Edits to a minibinder against Fusarium hydrophobin

The target was a hydrophobin from Fusarium: MKGLAALAPFLSVVAAIDAYLYITPDCRVTGPGGGFGSYMRCNNMRPNTCCGVDTTESPFQSIALQGIQDGFPAFLIGYRGGNCTERVARDSGHGSFKVCIPYFGISYTGCDWNPGVYKRDSLGEKVGCQRPDVLVLPDGTEYELSGLSNESFQEILDISALATGSSDIPDKFRVL

The starting binder was: MDLIDFSVPNSFKFKSLEDLIKKAKEVNSQLESAGIDYIIEIKGNTVYIEDPEGRRIELILDKN

This is the structural model for those sequences.
């Protein structure tokens, strides 16, 4: 009686698109011996859902998507002004596995994606907002952000702007 | 040219992404100072900086 289970996995395969908010200007986290910069990740982003932080001041200089299947239209949009308030950048996507919008002198507070064509004179319809789920430090250490109070989230966001490794993060935050 | 005139077509070519981004930052700073709305659009090796009427500045990465 396992034949339906085998078919269900094939029918259930959905590529997850993750959104990235980088402190670095170029969507990179350089490992030991190089440059440094943390990023925060929103896992499994639905289209038109904001991945963002609720503050007008942001350490994030670049944004990215990962998990785009070849030929899938995914248009990354960058925002400022807290979460996804003011649209300031768009990448048209080209079916690449990863799309990066680097620092053009504007720090980002949020990003989202959609599979359609945006008209430049219209705002995207937002489904909602999600706060990042994971902090990743330059040394590769990952922290659970889900379930944090607003105060704790803001604390680790502020620390992450300068943190290079797990020794810079208070022990109360959960390592993944 | 010290200021970007959005009322005419502008296209600039660069051999490095660093130089392209530097120019984009200068343009964005000028637009911010002038209170002009704009959106940055990346298509492959070209960055467009567009106002709401679709007038744009084109920054082309041409590494040869």
């Amino acid at each position: 009686m396992k034949g339906l289970a085998a078919l269900a996995p094939f029918l259930s395969v959905v590529a997850a698109i993750d959104a990235y908010l980088y402190i670095t200007p170029d969507c990179r986290v350089t490992g030991p011996g190089g440059g440094f910069g943390s990023y925060m990740r929103c896992n499994n982003m639905r289209p038109n859902t904001c991945c963002g932080v609720d503050t007008t001041e942001s350490p994030f200089q670049s944004i990215a998507l990962q998990g785009i299947q070849d030929g899938f239209p995914a248009f990354l949009i960058g925002y400022r002004g807290g979460n996804c308030t003011e649209r300031v950048a768009r990448d048209s996507g080209h079916g690449s596995f990863k799309v990066c919008i680097p620092y053009f002198g504007i720090s980002y507070t949020g990003c989202d994606w959609n599979p359609g064509v945006y008209k430049r004179d219209s705002l995207g319809e937002k489904v909602g907002c999600q706060r990042p789920d994971v902090l990743v430090l330059p040394d590769g250490t990952e922290y659970e952000l889900s379930g944090l109070s607003n105060e704790s989230f803001q604390e680790i966001l502020d620390i992450s702007a300068l943190a290079t490794g797990s020794s810079d993060i208070p022990d109360k935050f959960r390592v993944l | 040219m010290d200021l970007i005139d959005f009322s005419v077509p502008n296209s600039f070519k660069f051999k490095s992404l660093e130089d392209l981004i530097k120019k984009a930052k200068e343009v964005n700073s000028q637009l911010e100072s002038a209170g002009i709305d704009y959106i940055i659009e990346i298509k492959g090796n070209t960055v467009y900086i567009e106002d709401p009427e679709g007038r744009r500045i084109e920054l082309i990465l041409d590494k040869n």

All structures and binding effects described here were computed, and none was measured.

Engineered into the starting binder, the first parent, Lys25Asp and Ile40Phe loosened predicted binding. Lys25, on the binder's first helix, had rested against target Tyr103, Phe104 and Gly105. Ile40, on its second strand, had made backbone hydrogen bonds with target Val88 and Arg90 and touched Ala89 and Phe104. The variant could not be placed reliably, so crowding by the bulky ring was only a possible cause.

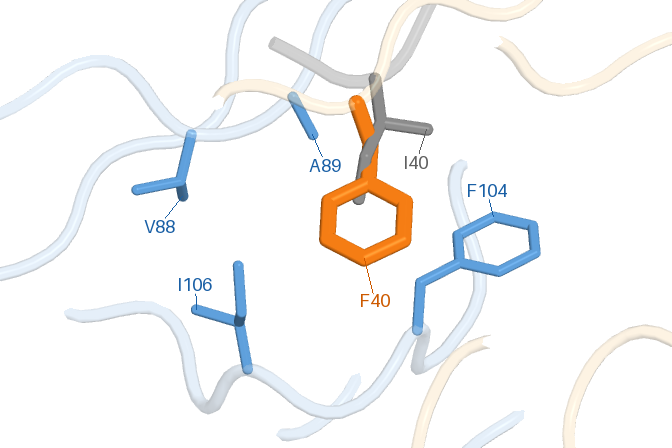
Ile40Phe near target Val88, Ala89 and Phe104, with the old side chain gray, the new one orange and target residues blue. Throughout, dashed lines are the polar contacts of just the one model drawn; the discussion ignores those that don't recur across predictions.

Glu32Gln with Gly54Tyr was predicted to leave the binder holding less tightly. Helix residue Glu32 had formed a salt bridge with target Arg80, whereas the uncharged glutamine only grazed target Gly105 and Ile106. Binder position 54 made no lasting contact either way, which pointed to the lost charge pair.

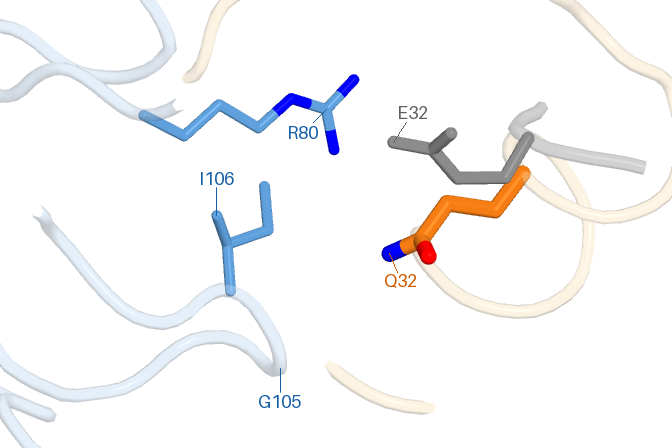
Glu32Gln with target Arg80, Gly105 and Ile106.

With the parent as the baseline, Glu32Lys, Glu41Gln and Ile42Val sharply lowered computed affinity, and no dependable complex emerged. The edits removed the acids paired with target Arg80 and Arg90 and shortened a strand side chain that had lain against target Asp91, Ile101 and Phe104. Any of these could have mattered.

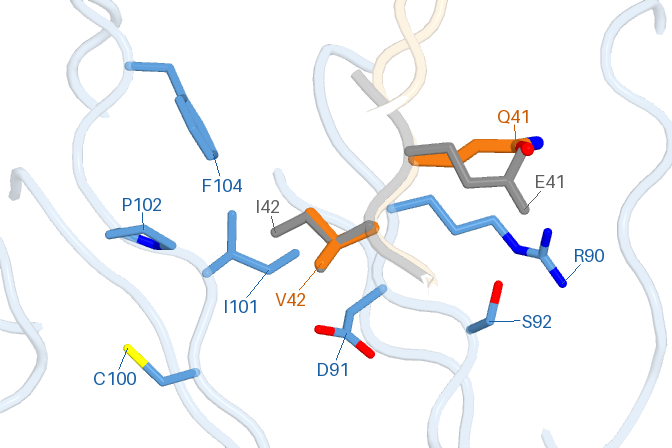
Ile42Val and Glu41Gln, overlaid on the parent's pose, near target Arg90, Ile101 and Phe104.

As far as predicted binding went, Glu41Phe was highly detrimental. Glu41, on the second strand, had made a salt bridge with target Arg90 and a hydrogen bond to Ser92. A phenyl ring can supply neither, which may explain why the variant found no convincing position.

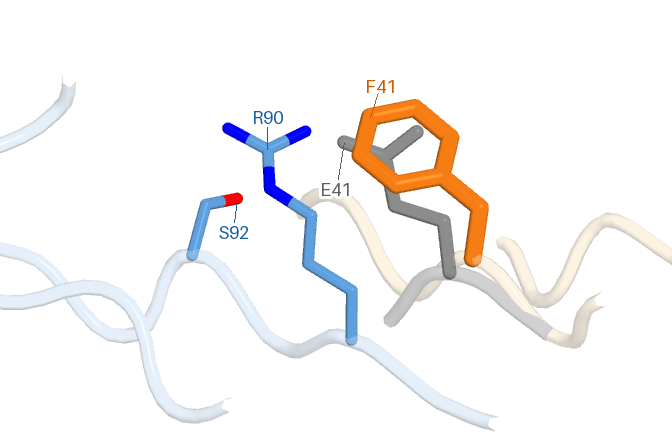
Glu41Phe with target Arg90 and Ser92.

Introduced into the parent, Ile39Phe tightened modelled binding. The isoleucine, on the second strand, had only brushed target Arg87, Val88 and Ala89, while phenylalanine lay against all three and Arg90. Its broad ring plausibly covered this target strand better, since even arginines offer nonpolar stems. This variant became the parent.

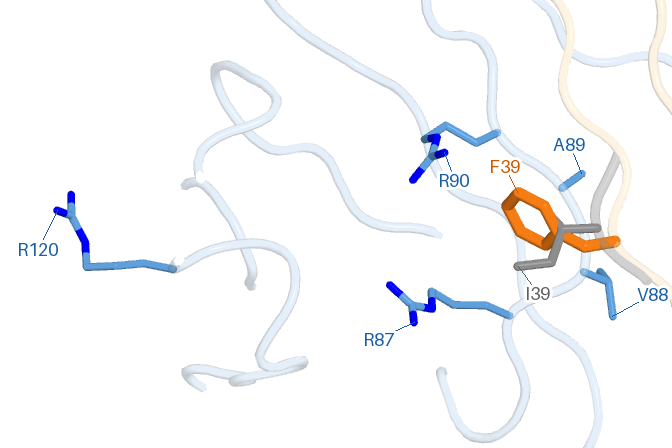
Ile39Phe with target Arg87, Val88, Ala89 and Arg90.

Tyr38Met and Ile40Val were expected to leave the binder attached far less tightly. Loop residue 38 still touched target Ile106, and Val40 kept the backbone bonds and packing partners of the isoleucine. The contacts did not explain so large a loss.

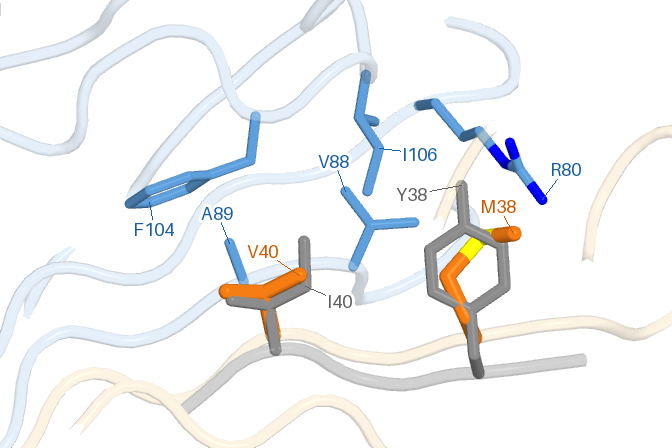
Ile40Val and Tyr38Met with target Ala89, Phe104 and Ile106.

Relative to the parent, Glu32Lys and Phe39Thr greatly lowered predicted affinity, leaving no trustworthy placement. Lysine put a positive charge where an acid had paired with target Arg80, and threonine removed the ring covering target Arg87 through Arg90. Both were plausible causes.

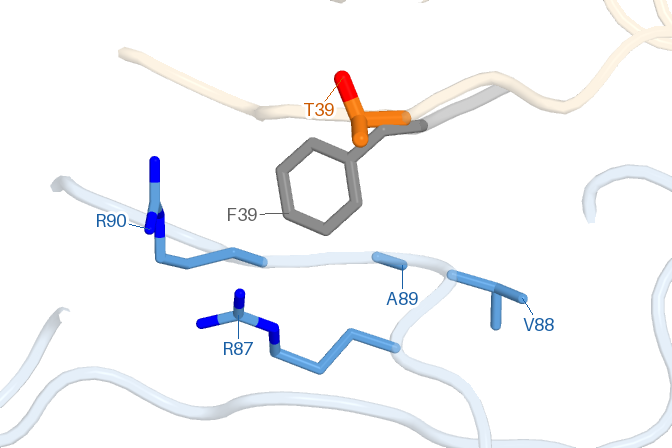
Phe39Thr, overlaid on the parent's pose, with target Arg87 through Arg90.

For modelled binding, Ile42His was strongly detrimental. Histidine kept the backbone bonds to target Arg90 and Ser92 and added hydrogen bonds to Asp91 and the Cys100 backbone, but no longer packed against Ile101. Binder Ile40 gained contact with target Ile106, while binder Ile21 and Lys25 lost target Pro102 and Phe104, respectively. New polar bonds apparently could not replace a close nonpolar fit.

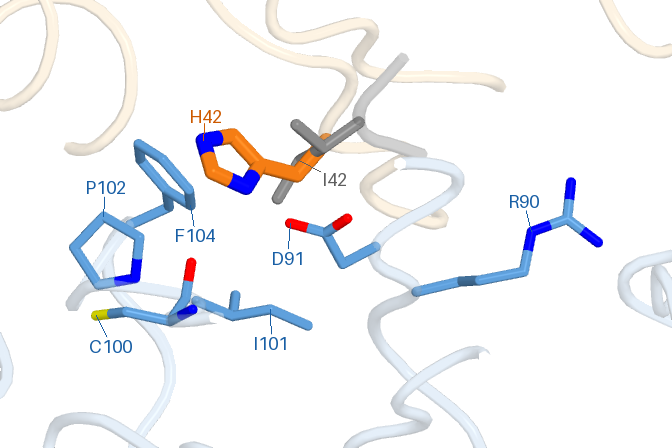
Ile42His with target Asp91, Cys100, Ile101 and Phe104.

Built into the parent, Leu3Lys, Lys25Arg and Tyr38Trp roughly preserved predicted binding. In the binder, Lys3 made no lasting contact, Arg25 added a hydrogen bond to the backbone of target Tyr103, and Trp38 met target Ile106 as tyrosine had. Binder Ile42 gained a hydrogen bond to target Ser92, but binder Ile21 lost target Phe104. Gains and losses may have cancelled, and the parent was retained.

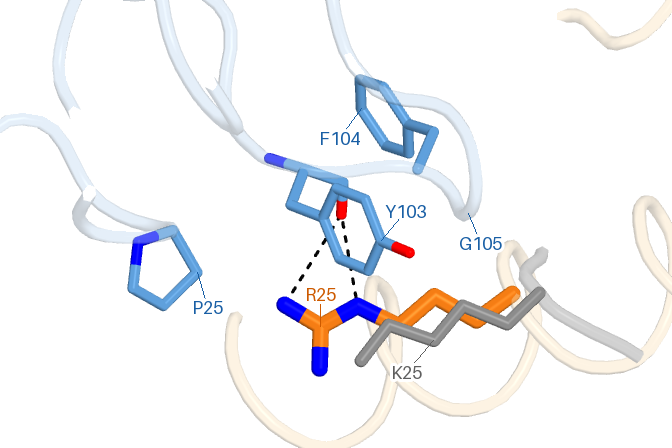
Lys25Arg with target Tyr103, Phe104 and Gly105.

Phe39Ile with Ile42Ala left the binder gripping much less tightly, according to the prediction. The first edit undid the earlier gain along the target strand, and the second removed most of the side chain that had reached target Ile101 and Phe104. No reliable bound arrangement was found.

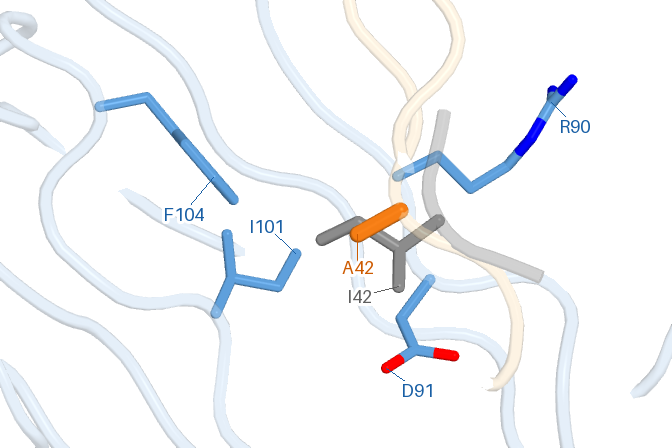
Ile42Ala, overlaid on the parent's pose, with target Asp91, Ile101 and Phe104.

With the parent as the baseline, Lys25Arg and Glu41Asp raised computed affinity. Arg25 again bonded to the backbone of target Tyr103 while lying against Tyr103 and Phe104. The shorter Asp41 kept the salt bridge to target Arg90 but gave up the bond to Ser92, suggesting that charge mattered more there. Neither edit was tested alone, and both were carried forward.

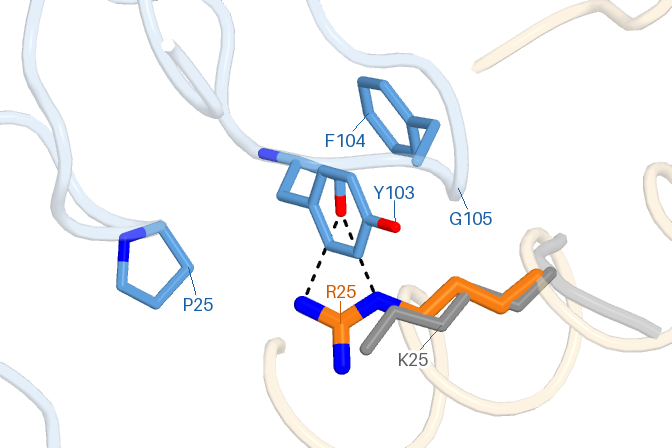
Lys25Arg beside target Tyr103 and Phe104.

As far as predicted binding went, Asn28Ser with Ile40Pro was very harmful, and the binder's placement became uncertain. Helix residue Asn28 had hydrogen bonded to the backbone of target Phe104, which serine may be too short to reach. Proline lacks a backbone amide hydrogen and so probably disturbed pairing with the target strand.

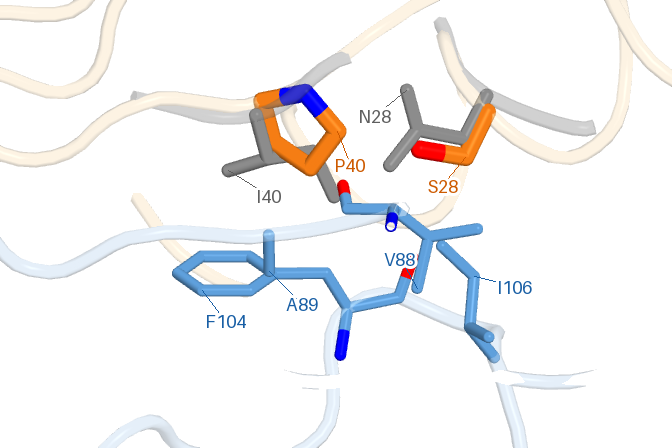
Ile40Pro and Asn28Ser, overlaid on the parent's pose, with target Val88, Ala89 and Phe104.

Engineered into the parent, Ile42Glu greatly loosened modelled binding and gave no credible complex. It put a negative charge where isoleucine had met nonpolar target Ile101 and Phe104 and acidic Asp91. As with histidine, the site seemed to tolerate a polar side chain poorly.

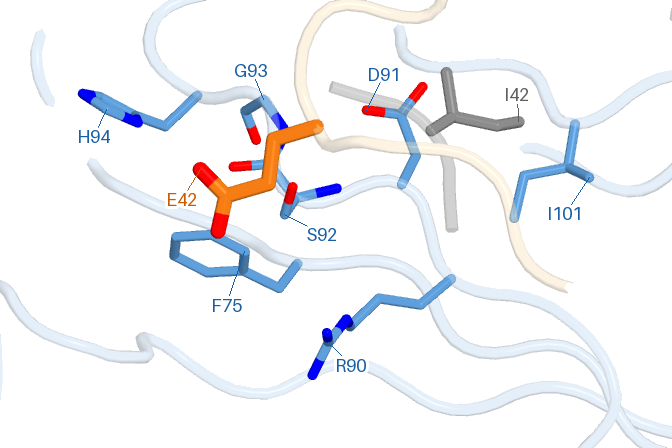
Ile42Glu, overlaid on the parent's pose, with target Arg90, Asp91 and Ile101.

Phe39Gly, Ile40Val and Lys43Arg were predicted to leave the binder bound far less tightly. Gly39 only skimmed target Val88, Arg43 sat near the like charge of target Arg120, and binder Ile42 lost its backbone pairing with target Ser92. Val40 kept its contacts. Lost packing, a more flexible strand and repulsion could each have contributed.

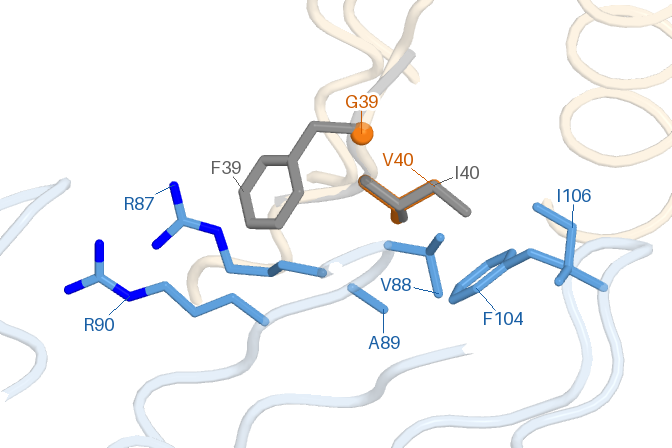
Ile40Val and Phe39Gly with target Arg87 through Arg90 and Phe104.

Compared with the parent, Val47Ala lowered predicted affinity. Valine had reached target Phe104 from the binder's third strand, whereas alanine made no stable contact. The edit likely removed part of the nonpolar enclosure around that ring.

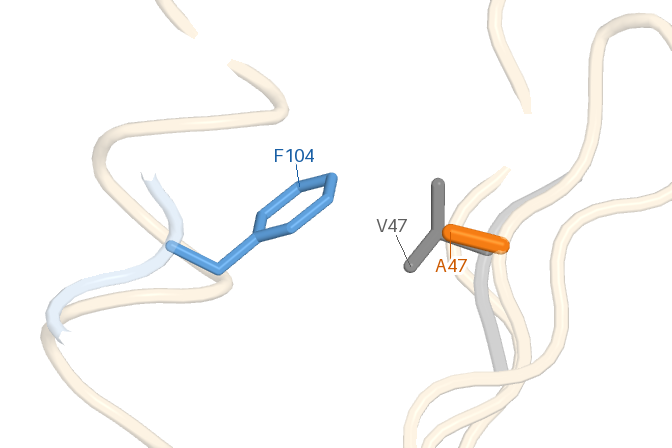
Val47Ala with target Phe104.

For computed binding, Tyr38Gln with Ile40Glu was severely detrimental, and the variant could not be positioned with any certainty. Glutamine replaced the ring that had met target Ile106, and glutamate brought a charge to the spot beside target Ala89 and Phe104. Polar side chains probably suited this oily patch poorly.

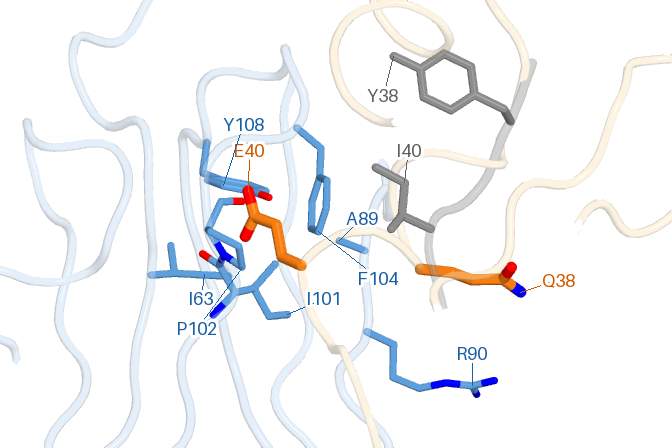
Ile40Glu and Tyr38Gln, overlaid on the parent's pose, with target Ala89, Arg90, Ile101 and Phe104.

Introduced into the parent, Asn28Met and Glu32Gln loosened predicted binding. Met28 traded a hydrogen bond to the backbone of target Phe104 for packing against Ile106, and Gln32 again lacked the bridge to target Arg80. The added nonpolar contact seemed not to repay the polar losses.

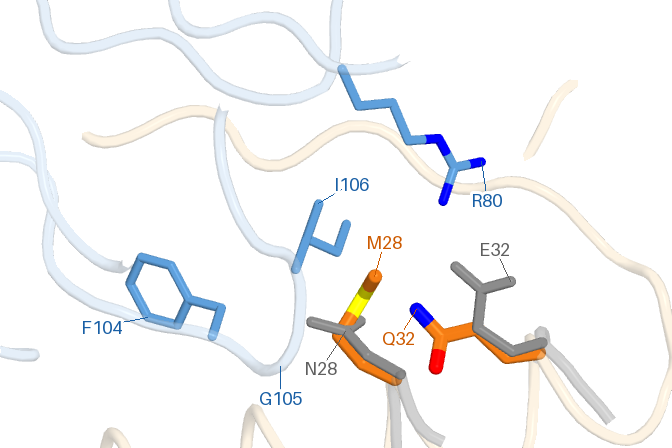
Asn28Met and Glu32Gln with target Arg80, Phe104 and Ile106.

Ala24Ile, Arg25Lys and Glu32Tyr, all on the first helix, were expected to leave the binder holding far less tightly. Ile24 still touched target Phe104, but Lys25 lacked the bond to the backbone of target Tyr103, and Tyr32 gave up the bridge to target Arg80. Binder Ile21 and Val47 also lost target Pro102 and Phe104, respectively, perhaps because the larger residue at 24 disturbed the fit.

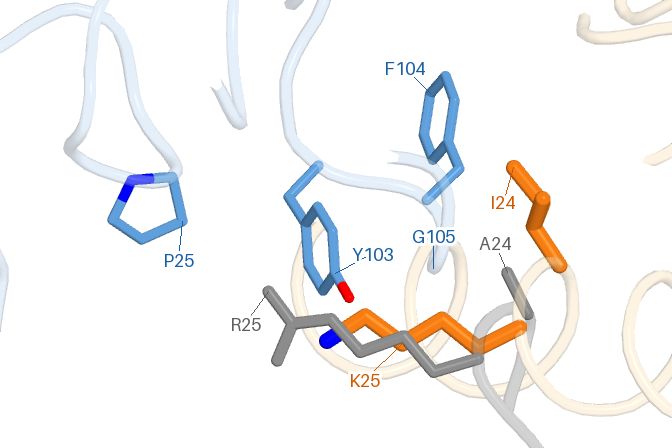
Arg25Lys and Ala24Ile with target Tyr103, Phe104 and Gly105.

With the parent as the baseline, Lys23Phe, Ser29Ala and Tyr38Trp raised modelled affinity. Trp38 reached target Val88 as well as Ile106, while helix positions 23 and 29 made no lasting target contact before or after. The wider ring may have helped, but it had also appeared in a neutral variant, and the helix edits could have acted indirectly. All three were kept.

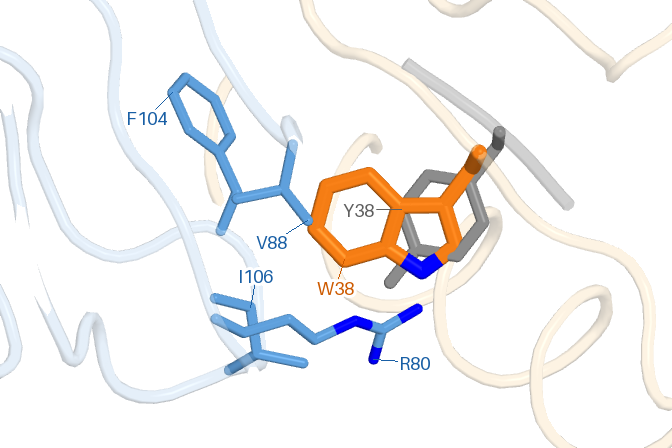
Tyr38Trp with target Val88 and Ile106.

This last variant was the best overall and was predicted to bind far better than the starting binder. It carried Lys23Phe, Lys25Arg, Ser29Ala, Tyr38Trp, Ile39Phe and Glu41Asp, giving the sequence: MDLIDFSVPNSFKFKSLEDLIKFAREVNAQLESAGIDWFIDIKGNTVYIEDPEGRRIELILDKN

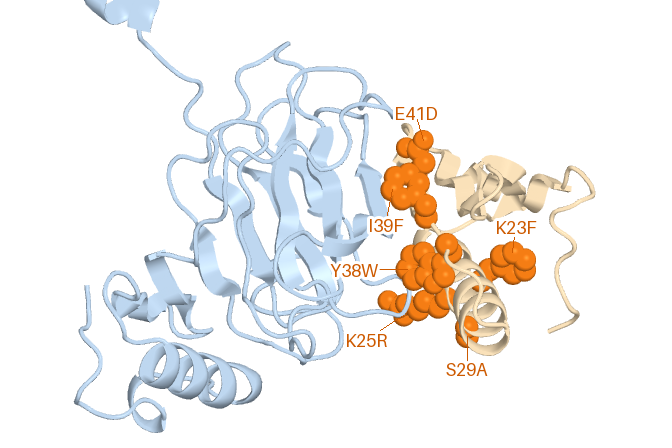
The whole final complex, with the target pale blue, the binder pale orange and the side chains that differ from the start as orange spheres.

The predictions favored a binder whose second strand paired, through the backbone at positions 40 and 42, with target Val88, Arg90 and Ser92. Isoleucine fared best at both positions, and together with binder Ile21, Ala24 and Val47 these side chains made a nonpolar enclosure for target Phe104. Aromatic rings were preferred at binder position 39, over target Arg87 through Arg90, and at 38, against target Ile106. Around this core, the best designs had acids at 32 and 41 facing target Arg80 and Arg90, with Arg25 and Asn28 bonding to the backbone of target Tyr103 and Phe104.

The predictions argued against polar or smaller side chains at binder positions 40 and 42, proline or phenylalanine at 40, trimming Val47, and giving up either ring or either salt bridge. Many of these edits came in combinations, so the clearest evidence was for the ring at 39, the acid at 41, and the nonpolar side chains at 42 and 47.